A binder for this site on human Elongator complex protein 6 (ELP6) faces a mixed surface: acidic and amide side chains on a helix and a nearby loop lie beside strands where arginines alternate with aliphatic residues. Covering it means finding partners for polar groups that would otherwise be satisfied by water.

Target sequence: MFVELNNLLNTTPDRAEQGKLTLLCDAKTDGSFLVHHFLSFYLKANCKVCFVALIQSFSHYSIVGQKLGVSLTMARERGQLVFLEGLKSAVDVVFQAQKEPHPLQFLREANAGNLKPLFEFVREALKPVDSGEARWTYPVLLVDDLSVLLSLGMGAVAVLDFIHYCRATVCWELKGNMVVLVHDSGDAEDEENDILLNGLSHQSHLILRAEGLATGFCRDVHGQLRILWRRPSQPAVHRDQSFTYQYKIQDKSVSFFAKGMSPAVL

Starting nanobody (VHH): QVQLVESGGGLVQAGGSLRLSCAASGFTFRRYVMAWFRRAPGKEREFVAAISRSGSYTAYTDSVEGRFTISRDHAKNTVSLQMNSLRPEDTAVYYCAADTAGYYMTMPDNYDYWGQGTRVTVSA

Co-folded model of the target and the binder:
Amino acid sequence: MFVELNNLLNTTPDRAEQGKLTLLCDAKTDGSFLVHHFLSFYLKANCKVCFVALIQSFSHYSIVGQKLGVSLTMARERGQLVFLEGLKSAVDVVFQAQKEPHPLQFLREANAGNLKPLFEFVREALKPVDSGEARWTYPVLLVDDLSVLLSLGMGAVAVLDFIHYCRATVCWELKGNMVVLVHDSGDAEDEENDILLNGLSHQSHLILRAEGLATGFCRDVHGQLRILWRRPSQPAVHRDQSFTYQYKIQDKSVSFFAKGMSPAVL
Amino acid sequence: QVQLVESGGGLVQAGGSLRLSCAASGFTFRRYVMAWFRRAPGKEREFVAAISRSGSYTAYTDSVEGRFTISRDHAKNTVSLQMNSLRPEDTAVYYCAADTAGYYMTMPDNYDYWGQGTRVTVSA
């Protein structure tokens, strides 16, 4: 996990709030460092983690996790991490002769648009253990990323329904947390992306948006992070809080700077 | 050069209507979330309404919902605010704002571009 990001979010693994949906999004840049942050954060918080990786391999996350101080291999072996590898599973699901039920069966043409098996997989992965041994702090669902579902022909409504069911189970019933990544296409003609982002933002308690710089790449500044806290406690006045920082990604860390400060000064 | 130019402000009696317009230039209009904010005398800017890039999603502050309607016209590069059933407490300078986020935001600091404002006065 990135210590400077924890400082900006005023949180640590041992005091994180529960029952929350966090939306991660990126525009004109790669926001995947945020996924790696939350994966390592919740593993260090001793949470039960269900990770739906729709593009990248287990090896990819394991390499980055090691740099951030977590062993994904150890977490999976001890039953803390349930990892669904979409790319590897896609080959098995599409060419499986027996047509058995599978969480990713929506990849089959006959099951397109049906995310119920994926939801059932998540629910089963995160259900409480009756014996009460090997306690986890709380369950967490991570999805990297929901834009893949749109690219595969899912409608934004079907994806939002899937998230609504996950939120009801993981956040409300089980008092756990969810973190999802969506890529912002920046194109008004991509209505499904627009609907998905707006629908998710309405349900989210925290939004982290990584943005590319207007001039592209800068050696000392890699992008801009917008942090939006959604706080619906005061109906007469909007209580949302917003902060903006520039950031620089390094091998094992991310540095953040107040907007308008040069990273070269720091 | 990005420009947002508001028009349509003026003096109106309570219960009346006005239509504000914001002409946008210097950027690709359809890639921006558009919003209206207002500043009453002695107060800070507050969120009024927003419309998504595609126009399929709109949001309003509670005090104007059902009375105000935001819309956009991609052919004319304009965003409009139809204000009906105006009240004296709607008296403010109204600002057009734009940003590239994929969702609406209610905080002024989230918007990169601003118009000069147009004054709306609602008499009792």

Numbering runs sequentially along each chain and follows no antibody scheme. All structures and changes in binding are computed, and none has been checked by experiment.

In round 1, the starting nanobody is modified through A101D/Y103L, and its predicted affinity falls sharply. In the template, meaning the best design so far, CDR3 residue Y103 rests against target C25, N198, S201, I207 and R209, while A101 grazes target D184 and R209. The variant cannot be placed reliably. Leucine may fill the ring's space poorly, and aspartate may repel target D184, but the two effects are not separated.

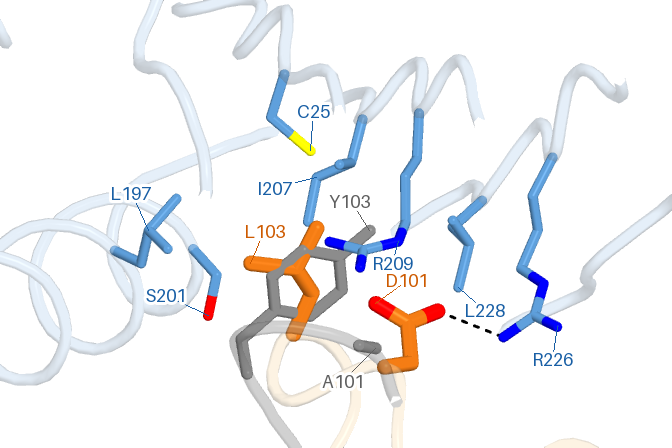
Y103L/A101D near target C25, I207 and R209, with old side chains gray, new ones orange and target residues blue. Only one of the repeated predictions is pictured each time, with dashes for its possible hydrogen bonds; a bond that most other predictions lack is treated as absent in the text.

Following S54K/M105R in round 2, the binder is predicted to bind far more weakly. In CDR2, S54 hydrogen-bonds to target D194, and in CDR3, M105 lightly contacts target R226. No dependable complex emerges. Lysine may be too long to replace the serine's close bond, and the new arginine could repel target R226.

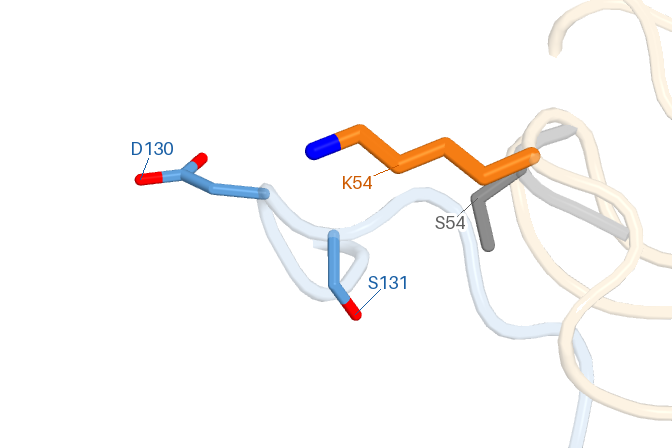
S54K with target D130 and S131, the old binder overlaid on the new pose.

Swapped into the template in round 3, D99Q/A101T severely impairs modelled binding. Binder D99 forms a salt bridge with target R226, although it also lies near acidic target E211. The variant's contacts are uncertain. Losing the bridge may outweigh any relief from repulsion, or a branched threonine may crowd position 101.

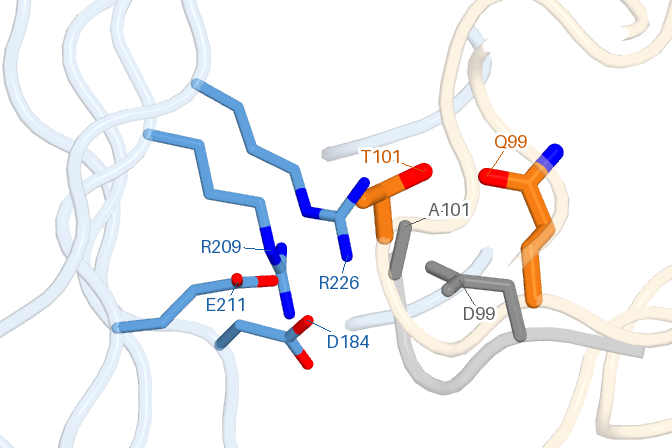
A101T/D99Q with target D184, R209, E211 and R226.

Round 4 modifies the binder through Y103E alone, and computed affinity drops steeply. The model finds no convincing arrangement once the tyrosine is gone. A likely reason is that glutamate cannot reproduce the ring's broad packing and would bury a charge beside target C25 and I207.

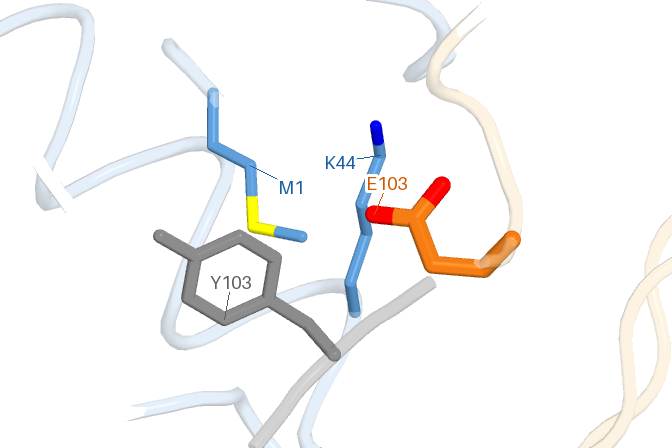
Y103E with target M1 and K44, the old binder overlaid on the new pose.

Following R30W in round 5, the binder is expected to bind much more weakly. In CDR1, R30 leans on target loop residue A188, and the variant has no well-defined placement. That modest contact does not explain so large a loss, though a flexible cation may suit this acidic loop better than a rigid indole.

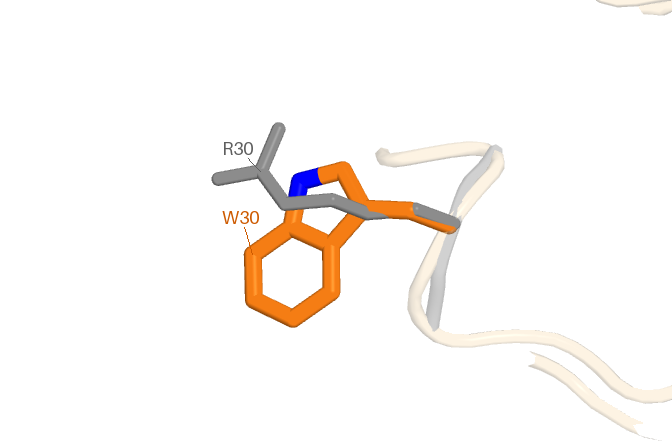
R30W, the old binder overlaid on the new pose, with no target residue near enough to draw.

Introduced into the still unchanged template in round 6, A59Y/A101S boosts predicted binding. In CDR2, A59 makes no steady contact, whereas Y59 hydrogen-bonds to the backbone and side chain of target N198 and lies against target H202. Binder S101 replaces a glancing contact with a backbone hydrogen bond to target R209.

Elsewhere, binder R31 meets target A188, binder Y103 trades packing on target N198 for L197 and L228, and binder Y104 loses its backbone bond to target N198. The tyrosine's reach to the helix plausibly helps, but either substitution could contribute. Both enter the template.

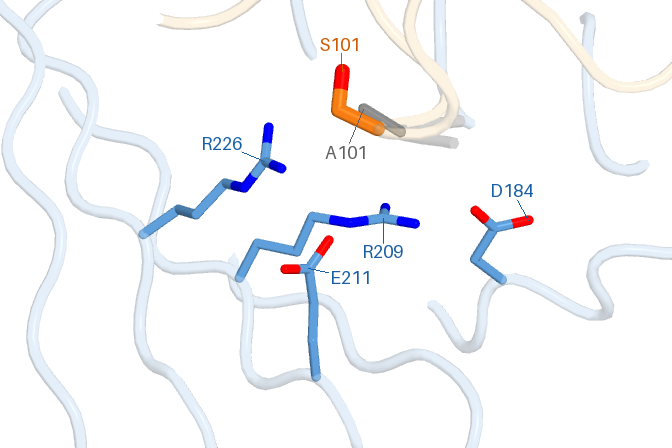
A101S with target D184, R209, E211 and R226.

In round 7, the binder is modified through M107H, and its predicted affinity holds about steady. In CDR3, M107 packs against target R239 and D240, while histidine only brushes target V237 and D240. Binder R30 gains a salt bridge to target D187, but binder Y59 loses its contacts with target H202 and the N198 backbone. These and other shifts may cancel, and the template keeps methionine.

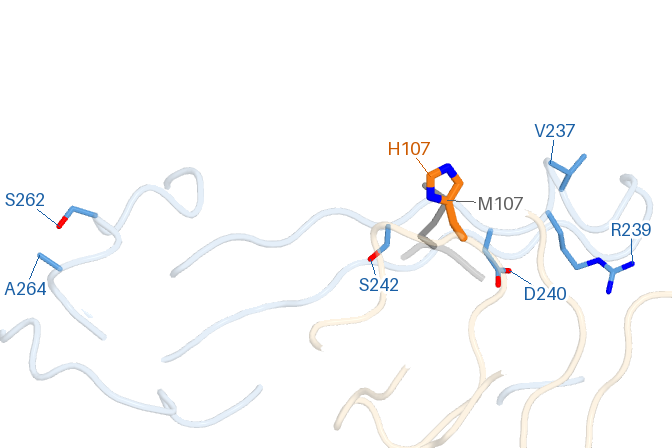
M107H with target V237, R239, D240 and S242.

Following R53H/Y59A in round 8, modelled binding is far weaker. In the template, CDR2 residue R53 forms salt bridges with target D184 and D194, and Y59 engages target N198 and H202. No trustworthy pose results. Histidine, shorter and mostly neutral, probably cannot span the two acids, and alanine gives up the tyrosine's reach.

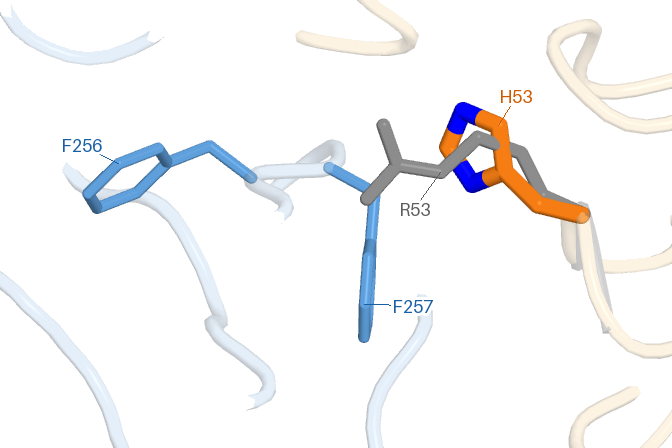
R53H with target F256 and F257, the old binder overlaid on the new pose.

Placed in the template in round 9, R53Q/Y59A greatly impairs predicted binding. The same contacts are at stake, and the new ones again cannot be assigned. Glutamine can donate hydrogen bonds but offers the target acids no countercharge. Since both R53 variants also carry Y59A, neither isolates the arginine's contribution.

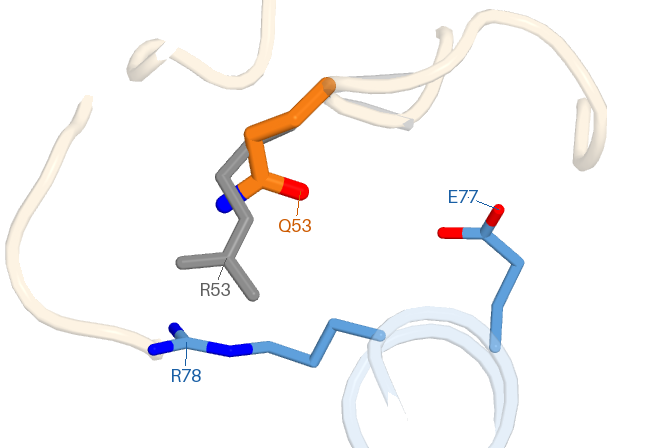
R53Q with target E77 and R78, the old binder overlaid on the new pose.

Round 10 modifies the binder through M107S, and its computed affinity rises. Serine gives up methionine's packing on target R239 and D240 and merely skims D240. Binder R31 leaves target A188, binder Y59 loses its bond to the target N198 backbone, and binder R53 approaches the like charge of target R209. The contacts do not account for the gain; perhaps a small polar group is easier to accommodate beside this charged loop. The template takes S107.

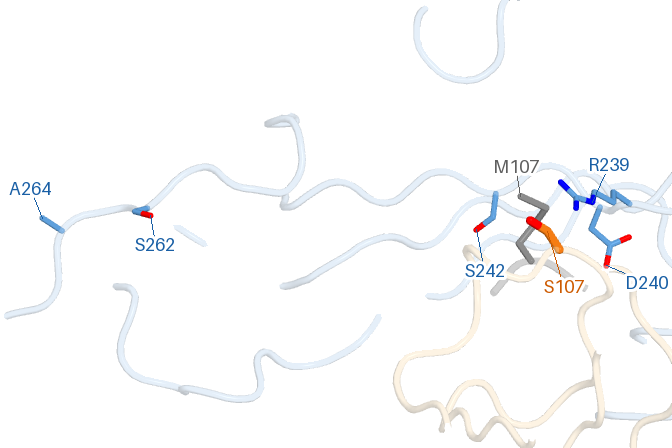
M107S with target R239, D240 and S242.

Following S56N/S101R in round 11, the binder is predicted to hold the target much more weakly. In CDR2, S56 sits against target I195, while the backbone of binder S101 bonds to target R209. The variant's position is unresolved. Arginine may bring both crowding and repulsion beside target R209, though the asparagine could also be costly.

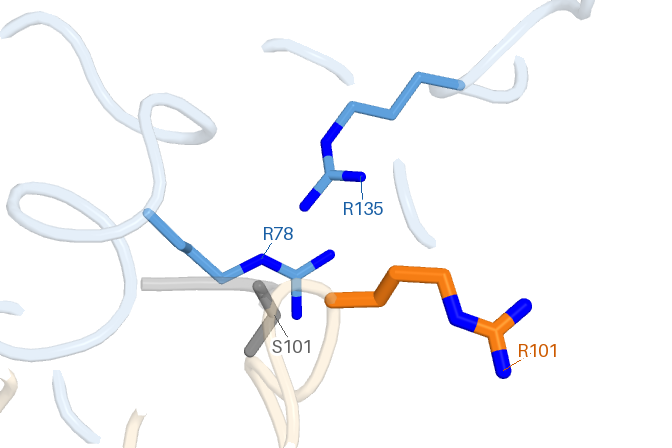
S101R with target R78 and R135, the old binder overlaid on the new pose.

Swapped into the template in round 12, S56W/T100W strongly impairs computed binding. Binder S56 contacts target I195, and the backbone of CDR3 residue T100 bonds to target R209. With no reliable complex to inspect, the inference is that one or both indoles are too bulky for these close approaches.

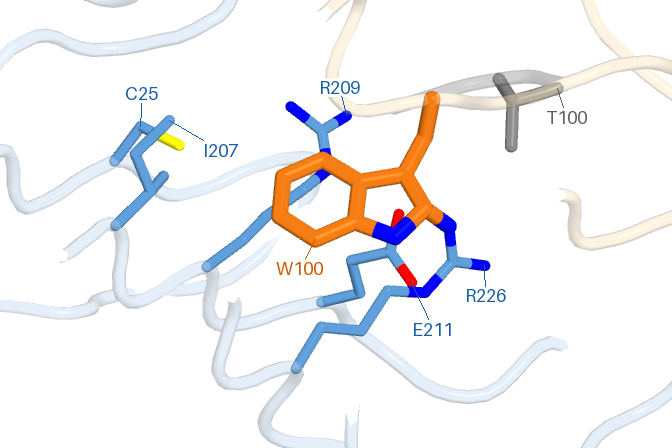
T100W with target C25, I207, R209, E211 and R226.

In round 13, the binder is modified through S56G/N110D, and its predicted affinity rises. Binder G56 only lightly touches target E191, D194 and I195, where serine packed on I195. In CDR3, D110 keeps the hydrogen bond to target S242 but loses asparagine's backbone bond to target R226.

Binder S54 gains packing on target E191, and binder Y104 recovers its backbone bond to target N198. Meanwhile, binder T100 loses its bond to target R209, and binder T106 its bond to the target D240 backbone. Glycine may let CDR2 settle against the helix, and aspartate may suit the nearby target arginines, but neither is tested alone. Both are kept.

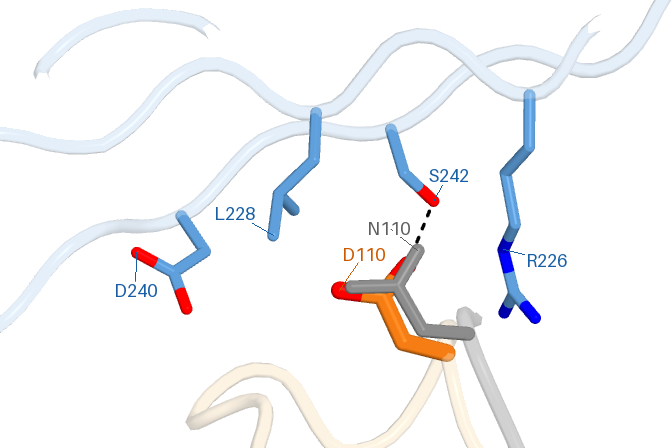
N110D with target R226, L228, D240 and S242.

Following S54R/S101I in round 14, the binder is expected to bind far more weakly. Binder S54 bonds to target D194 through both backbone and side chain, and binder S101 bonds to target R209 through its backbone. The variant yields no credible pose. Crowding is plausible, since every design with a residue larger than serine at either position fares badly, although always alongside another substitution.

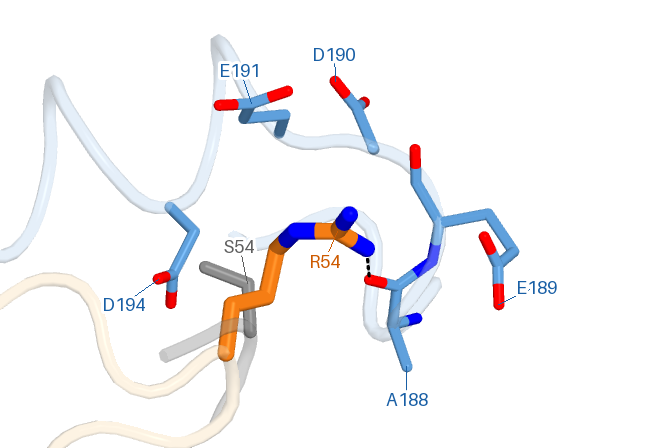
S54R with target A188, E189, D190, E191 and D194.

The best design in the series is the round 13 template, carrying S56G/A59Y/A101S/M107S/N110D. It has a confidently modelled interface and is predicted to bind far better than the start.

Its sequence: QVQLVESGGGLVQAGGSLRLSCAASGFTFRRYVMAWFRRAPGKEREFVAAISRSGGYTYYTDSVEGRFTISRDHAKNTVSLQMNSLRPEDTAVYYCAADTSGYYMTSPDDYDYWGQGTRVTVSA

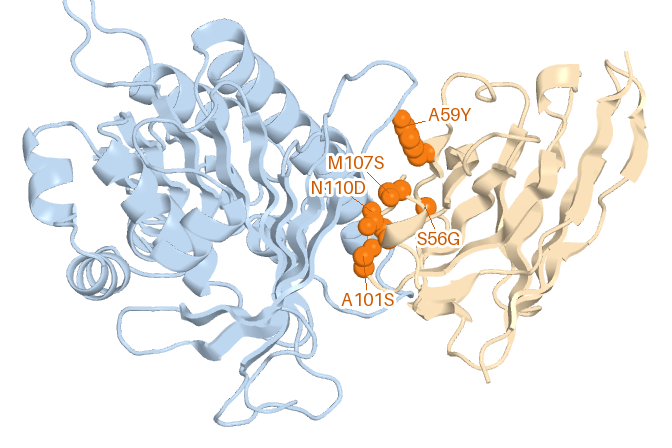
The whole final complex, with the target pale blue, the binder pale orange and side chains that differ from the start as orange spheres.

The predictions favor a binder whose CDR2 meets the target's acids and helix: S52 and S54 hydrogen-bonding to target D194, R53 pairing with target D184 and D194, and Y57 and Y59 lying against target N198, G199 and H202. In CDR3 they favor an aromatic Y103 across target L197, I207, R209 and L228, an acidic D99 facing target R226, and backbone bonds to target N198 and R209. Small side chains are preferred at binder positions 56, 101 and 107, and aspartate is accommodated at 110.

Single substitutions argue against glutamate at binder position 103 and tryptophan in place of R30. Paired substitutions argue, less specifically, against added bulk at binder positions 54, 56, 100 and 101, and against removing the charges at 53 and 99.